The target was a DUF3783 domain-containing protein from Lachnospiraceae.

Here is its sequence: MGQTVLCFRLSKEKEQAVEIVCRKLGIRQRKVTGGEYNQKLGYLAGIAGFNKEPGASVKGALSGEMLVFSGIDSDGVDAFLAAYKQTGAAPIGLKAVLTPHNVFWSVEQLYQELMKEHVMFQKGF

And here is the starting minibinder: SMSKKEKTKKAVKELSKAARKMGKGDSEAVKEFEKVLKQYDEEESPLVHKFALDLLNAGQDGDLSDEEFEKKIDELEKKYLELADE

Co-folded model of the target and the binder:
């Protein structure tokens, strides 16, 4: 039931493409603002029991865009990405699925982990 | 020493207890849930992690009333206790 896509720092074009796909597939879209990057992913996904953390994220906490899929299985992610591609918008490189491990992480922590994986892949390690 | 079935059942009951507290707005319940789950490696205890994910998803976006959420936890707990016996 709780299918949600969290959007971080998307351009207007990409954000509109995600909005179209979410509407088509019946997925909730959450446009996460820059002040929320210190919050836990579980809080941003609207999961019961996750409380808002005090304070706001620091300037420059994220340097790029990201998508996070919550409550969406692998088939659902594949369907989302196929529909997104059909919009003609440029690909979003950093994507993650919300898991019992990363649900407790802040946006900043997840972003840094995804960046580590991306850099390692490009260097051929 | 506890068997894998007993460990899984214990985890299911502990996570259910924490999830009920999370649904009631207990400010420490998420920490309790996380602490319990960290005791169980995903590769060794995949049912525990599957159950945890189902509980978290059931609590998303207030889609269920408090009563419906309690009922869903009961259903999921029963399902996973049965799976643990297989």
């Amino acid at each position: 039931m709780g299918q949600t896509v969290l959007c971080f720092r998307l351009s207007k074009e990409k954000e509109q493409a995600v909005e179209i796909v979410c509407r088509k597939l019946g997925i909730r879209q959450r446009k996460v603002t820059g002040g929320e990057y210190n919050q836990k992913l579980g809080y941003l996904a609207g999961i019961a029991g996750f409380n808002k953390e005090p304070g706001a994220s620091v300037k420059g906490a994220l340097s790029g865009e990201m998508l996070v899929f919550s409550g969406i299985d692998s088939d659902g992610v594949d369907a989302f990405l196929a529909a997104y591609k059909q919009t003609g918008a440029a690909p979003i490189g950093l994507k993650a699925v919300l898991t019992p491990h990363n649900v407790f992480w802040s946006v900043e922590q997840l972003y840094q982990e995804l960046m580590k994986e991306h850099v390692m892949f490009q260097k051929g390690f | 020493s506890m068997s894998k079935k007993e460990k899984t059942k214990k985890a299911v009951k502990e996570l259910s207890k924490a999830a009920r507290k999370m649904g009631k707005g207990d400010s420490e319940a998420v920490k309790e849930f996380e602490k319990v789950l960290k005791q169980y490696d995903e590769e060794e205890s995949p049912l525990v992690h599957k159950f945890a994910l189902d509980l978290l998803n059931a609590g998303q976006d207030g889609d269920l009333s408090d009563e419906e959420f309690e009922k869903k936890i009961d259903e999921l707990e029963k399902k996973y206790l049965e799976l643990a016996d297989e």

Every structure and outcome you will meet here was predicted by computer, not measured.

The first candidate carried D41S, in a binder loop where the aspartate had no lasting contact with the target. It ranked about level with the starting design, which remained our baseline, the best design so far. Serine found no partner either, so the position probably lay too far out to matter.

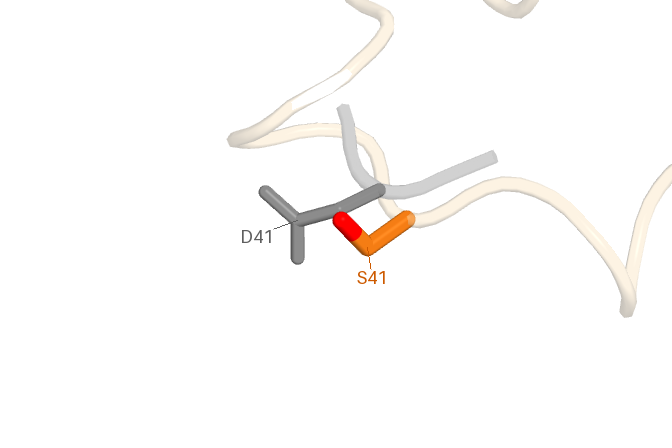
Binder edit D41S, with no target residue near enough to draw; close-ups show old side chains in gray, new ones in orange and target residues in blue. In every panel, a dashed line is a polar contact in that particular model; a bond that most other predictions lack is treated as absent in the text.

Next came L53F with D63K. The binder's L53, in helix 3, rested on target P100, while its loop residue D63 grazed target M1 and G2. The modelled interaction got much weaker. The phenylalanine spread across target L98, T99 and P100, and the lysine sat near the target's positively charged R28. Crowding, repulsion or both may have been responsible.

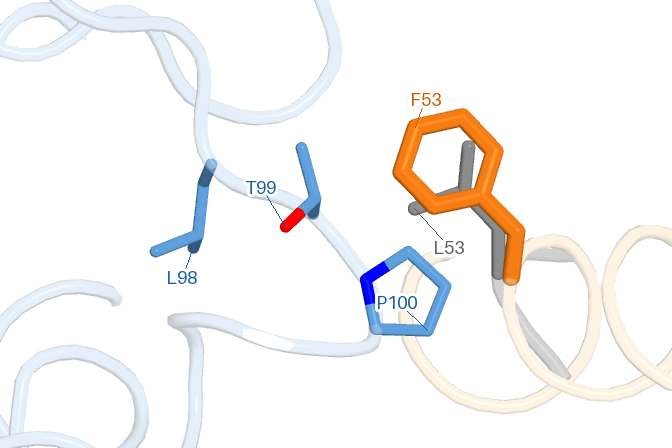
Binder edit L53F, with target L98, T99 and P100.

The third candidate paired G23D with V30A. In binder helix 1, G23 brushed target A48, and in helix 2, V30 nestled against target G49, F50 and F104. The ranking hardly moved, and neither edit was kept. Aspartate still brushed A48, while alanine only skimmed G49 and F104, suggesting that valine's fuller packing was dispensable here.

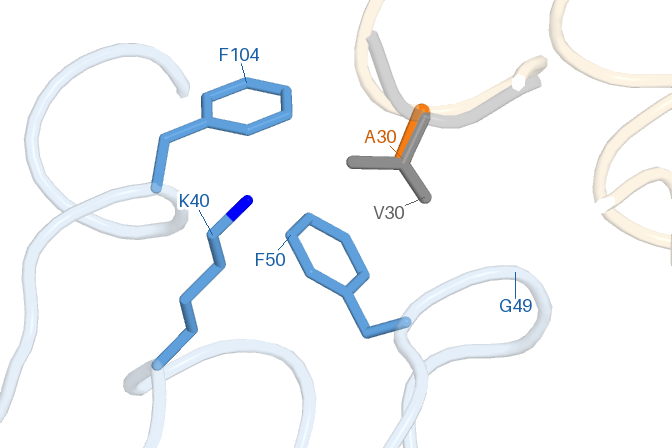
Binder edit V30A, with target K40, G49, F50 and F104.

F33Y added a hydroxyl to a helix 2 ring that lay against target F104. This candidate was expected to be a far weaker binder. Yet tyrosine still met F104, and binder L56 even gained target V103. The contacts did not explain the drop, though burying a hydroxyl without a partner can be costly.

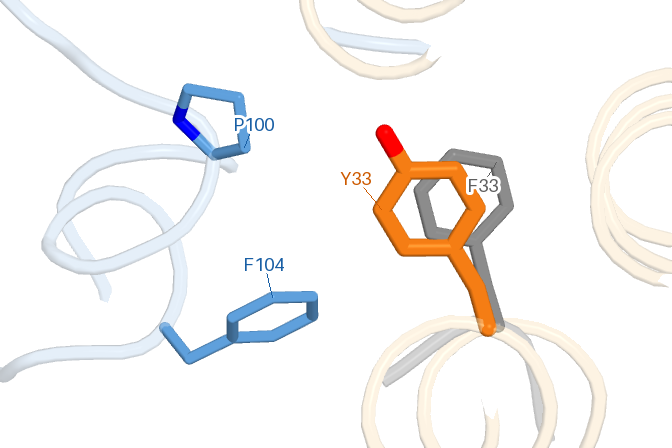
Binder edit F33Y, with target P100 and F104.

Now consider G62P, in the loop after helix 3, where glycine had made glancing contact with target G46. It ranked higher and became the baseline. Proline leaned on target R28, and its neighbours rearranged. Binder D61 gave up its salt bridge to R28 and its backbone hydrogen bond to G46, settling against target M1. Binder Q60 moved a hydrogen bond from the backbone of target A45 to that of S70, while packing against A45. Proline may have helped by stiffening the loop as well as adding surface.

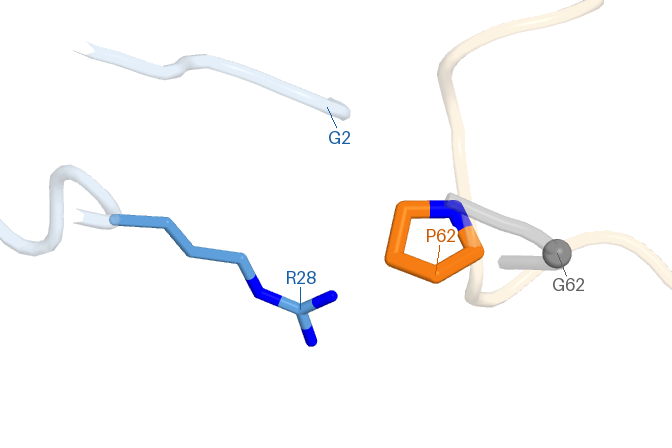
Binder edit G62P, with target G2 and R28.

With the proline in place, E34W and L37A altered two helix 2 residues that had touched target F104 and P100, respectively. The pair ranked far lower, and the binder could not be placed reliably on the target. An oversized tryptophan or the loss of leucine's packing could have done this.

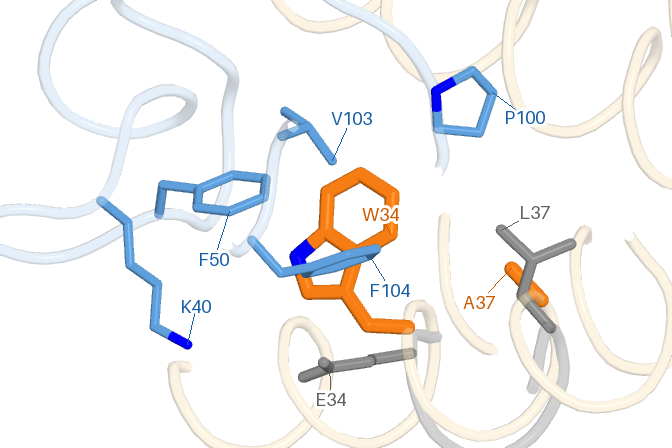
Binder edits E34W and L37A, overlaid on the earlier design's pose, with target F50, P100, V103 and F104.

A52W put the largest side chain where a helix 3 alanine had sat against target P100. The modelled interaction weakened sharply, leaving no dependable arrangement of the two proteins. If a methyl group already reached the target, there was probably little room for an indole.

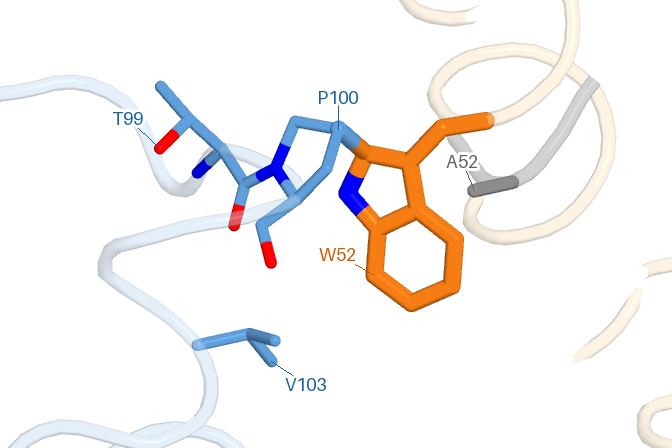
Binder edit A52W, with target T99, P100 and V103.

Another candidate turned two acids into amides, through E34N and D61N. The glutamate had lain against target F104, and the aspartate against target M1. It ranked well below the baseline. Binder N34 kept F104, N61 scarcely reached M1, and Q60's hydrogen bond slipped from the backbone of target S70 back to A45. Lost negative charge or a shorter reach at position 34 might have mattered.

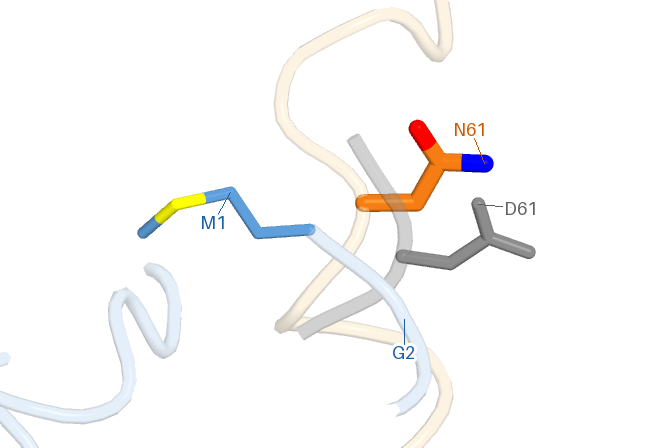
Binder edit D61N, with target M1 and G2.

L53V shortened the leucine that rested on target P100. The result was expected to be a weaker binder. Valine still reached P100, though binder D61 lost target M1. Valine is less at home in a helix than leucine, and it may also have filled the space less well.

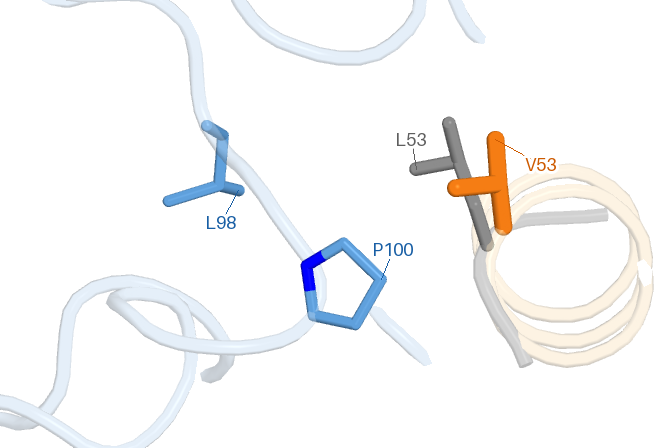
Binder edit L53V, with target L98 and P100.

Then M22L was combined with F33Y. Binder M22, in helix 1, had stretched along target A48, G49 and F50, its backbone hydrogen-bonded to that of G49, while F33 met target F104. This candidate ranked far lower and yielded no trustworthy complex. Because F33Y had been damaging alone, we learned little about the leucine.

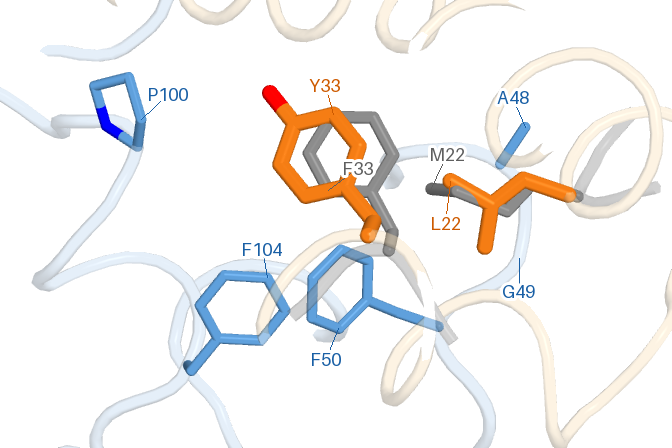
Binder edits M22L and F33Y, with target A48, G49, F50 and F104.

E34W with D61L put hydrophobic side chains in place of the acids touching target F104 and M1. The modelled interaction was much weaker, and the binder's position became uncertain. Both candidates containing W34 had now fared badly, which cast suspicion on the tryptophan without isolating it.

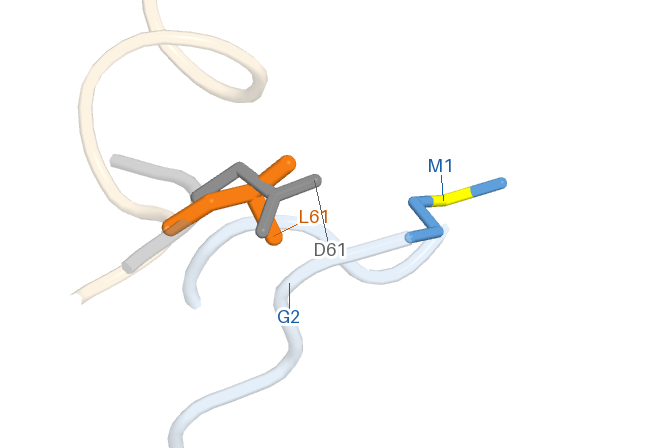
Binder edit D61L, with target M1 and G2.

V30T and E34Y changed successive turns of helix 2. Both original residues had touched target F104, and the valine also met G49 and F50. The ranking fell steeply, with no reliable structure to inspect. A polar threonine on a greasy patch could have hurt, as could a bulky ring at position 34.

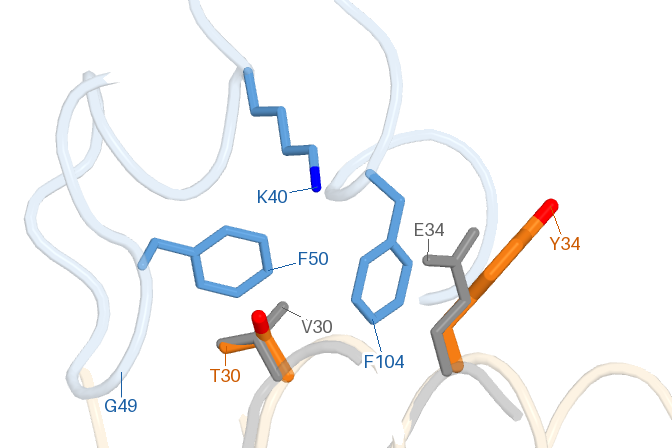
Binder edits V30T and E34Y, with target K40, G49, F50 and F104.

Back in helix 3, L53D introduced a charge where leucine had covered target P100. It ranked lower. Aspartate kept that contact, while binder Q60 traded the backbone of target S70 for that of A45. As with valine, merely reaching P100 seemed insufficient, and leucine's shape and helical preference probably counted.

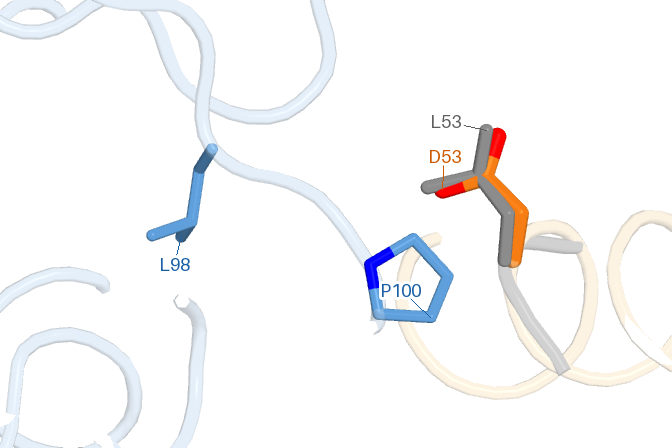
Binder edit L53D, with target L98 and P100.

F33K and E34P replaced adjacent binder residues that both leaned on target F104. This was expected to be a much weaker binder, and no convincing placement emerged. Lysine removed an aromatic partner for F104, and proline tends to disrupt helices, so either could have undone this part of the interface.

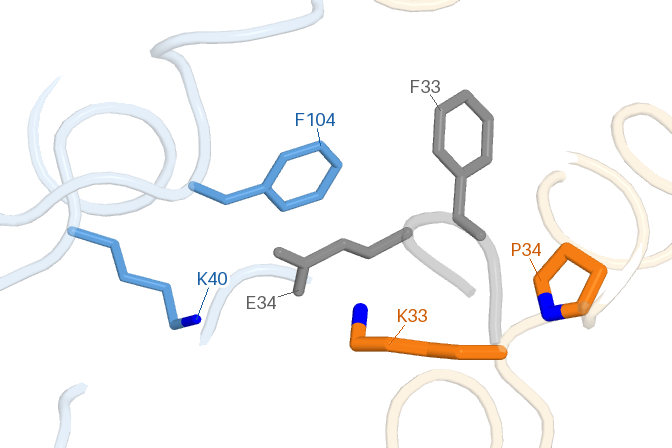
Binder edits F33K and E34P, overlaid on the earlier design's pose, with target K40 and F104.

The next candidate joined V30F to H49I. Binder V30 had fitted against target G49, F50 and F104, while binder H49, in helix 3, just grazed target P100. The modelled interaction became far weaker. The new ring met target K40, F50 and F104 but not G49, and isoleucine only brushed P100 and H101. Farther off, binder Q60 reverted from the backbone of target S70 to A45, and D61 lost target M1. Perhaps the large ring nudged the binder out of position.

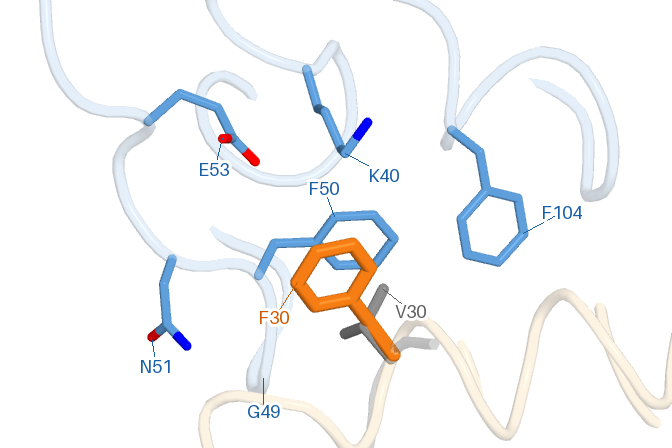
Binder edit V30F, with target K40, G49, F50 and F104.

The same positions then received V30A and H49F, again replacing the valine on target G49, F50 and F104 and the histidine at the edge of P100. This pair ranked higher and was adopted as the baseline. Binder F49 packed against target H101, whereas A30 only skimmed valine's former partners. Binder L56 picked up target F50, and L37 let go of P100. Since V30A had brought no gain alongside G23D, the new aromatic contact was the likelier cause, although it was never tested alone.

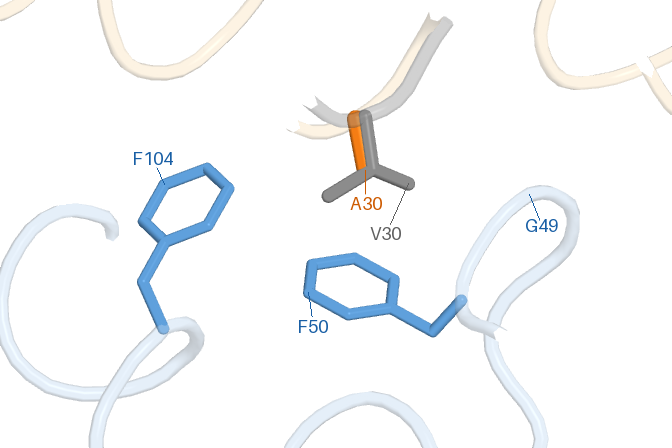
Binder edit V30A, with target G49, F50 and F104.

From there, A30V was paired with G59L. The alanine had lightly touched target G49, F50 and F104, and the glycine, in helix 3, had shared a backbone hydrogen bond with target A48. The modelled interaction grew stronger, and both edits entered the baseline. Valine recovered its packing, while leucine kept the backbone bond and added contact with target I47. Binder S27 gained a hydrogen bond and packing with target N51, L56 exchanged target F50 for V103, and M22 stopped packing against A48 and G49. Fuller hydrophobic coverage plausibly helped, but the credit could not be divided.

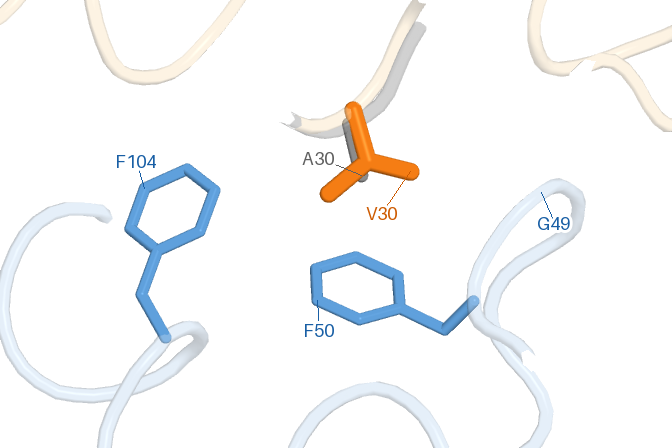
Binder edit A30V, with target G49, F50 and F104.

L56R and Q60D placed charges in helix 3. Binder L56 had sat among target I47, P100 and V103, while Q60 lay against target I47 and S70 and hydrogen-bonded to the serine. The candidate ranked far below the baseline, with its docking left unresolved. Arginine probably suited that nonpolar patch poorly, and aspartate may have been too short to stand in for glutamine.

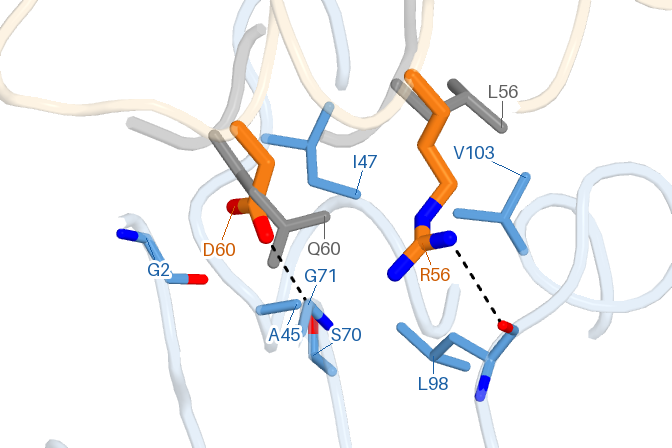
Binder edits L56R and Q60D, with target A45, I47, S70 and V103.

The best design overall was therefore the one reached through A30V and G59L. With valine restored at position 30, it differed from the start only by H49F, G59L and G62P. It ranked far higher than the starting design, and its interface was predicted with confidence.

Here is its sequence: SMSKKEKTKKAVKELSKAARKMGKGDSEAVKEFEKVLKQYDEEESPLVFKFALDLLNALQDPDLSDEEFEKKIDELEKKYLELADE

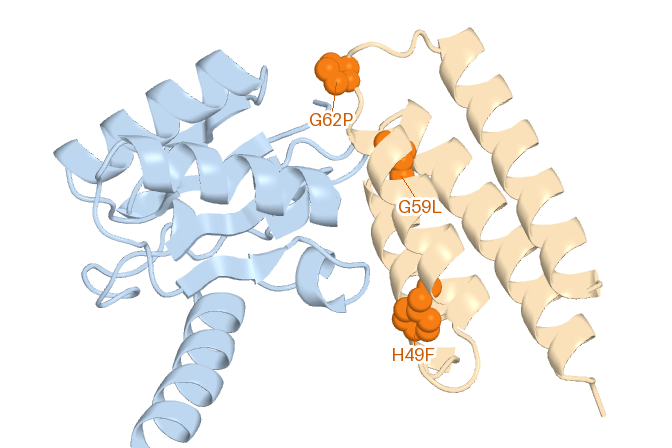
The final complex, with the target in pale blue, the binder in pale orange and side chains that differ from the start as orange spheres.

So what did this target want from a binder? The predictions favored closely fitted, mostly nonpolar coverage of two target stretches, I47 to F50 and P100 to F104. From binder helix 3, that meant a small A52 and a leucine at 53 against P100, with L56 among I47, P100 and V103. The improved designs also carried phenylalanine at 49 beside target H101 and leucine at 59 against I47, though each arrived with a second edit. From helix 2, V30, F33, E34 and L37 gathered around target F104. Phenylalanine was clearly preferred to tyrosine at 33, and either valine or alanine was workable at 30.

Around that core, the favored design had backbone hydrogen bonds from binder M22 and L59 to target G49 and A48. Binder S27, E42 and Q60 hydrogen-bonded to target N51, H101 and S70, respectively. Proline at binder position 62 was the one edit that raised the ranking on its own.

As for what to avoid in the binder, the predictions argued most directly against tyrosine at 33, tryptophan at 52, and valine or aspartate at 53. Paired edits gave less certain warnings against replacing E34 or D61, putting a large or polar residue at 30, introducing charge at 33, 56 or 60, and bringing a lysine near target R28. Added bulk seemed to be favored only where the target left room for it.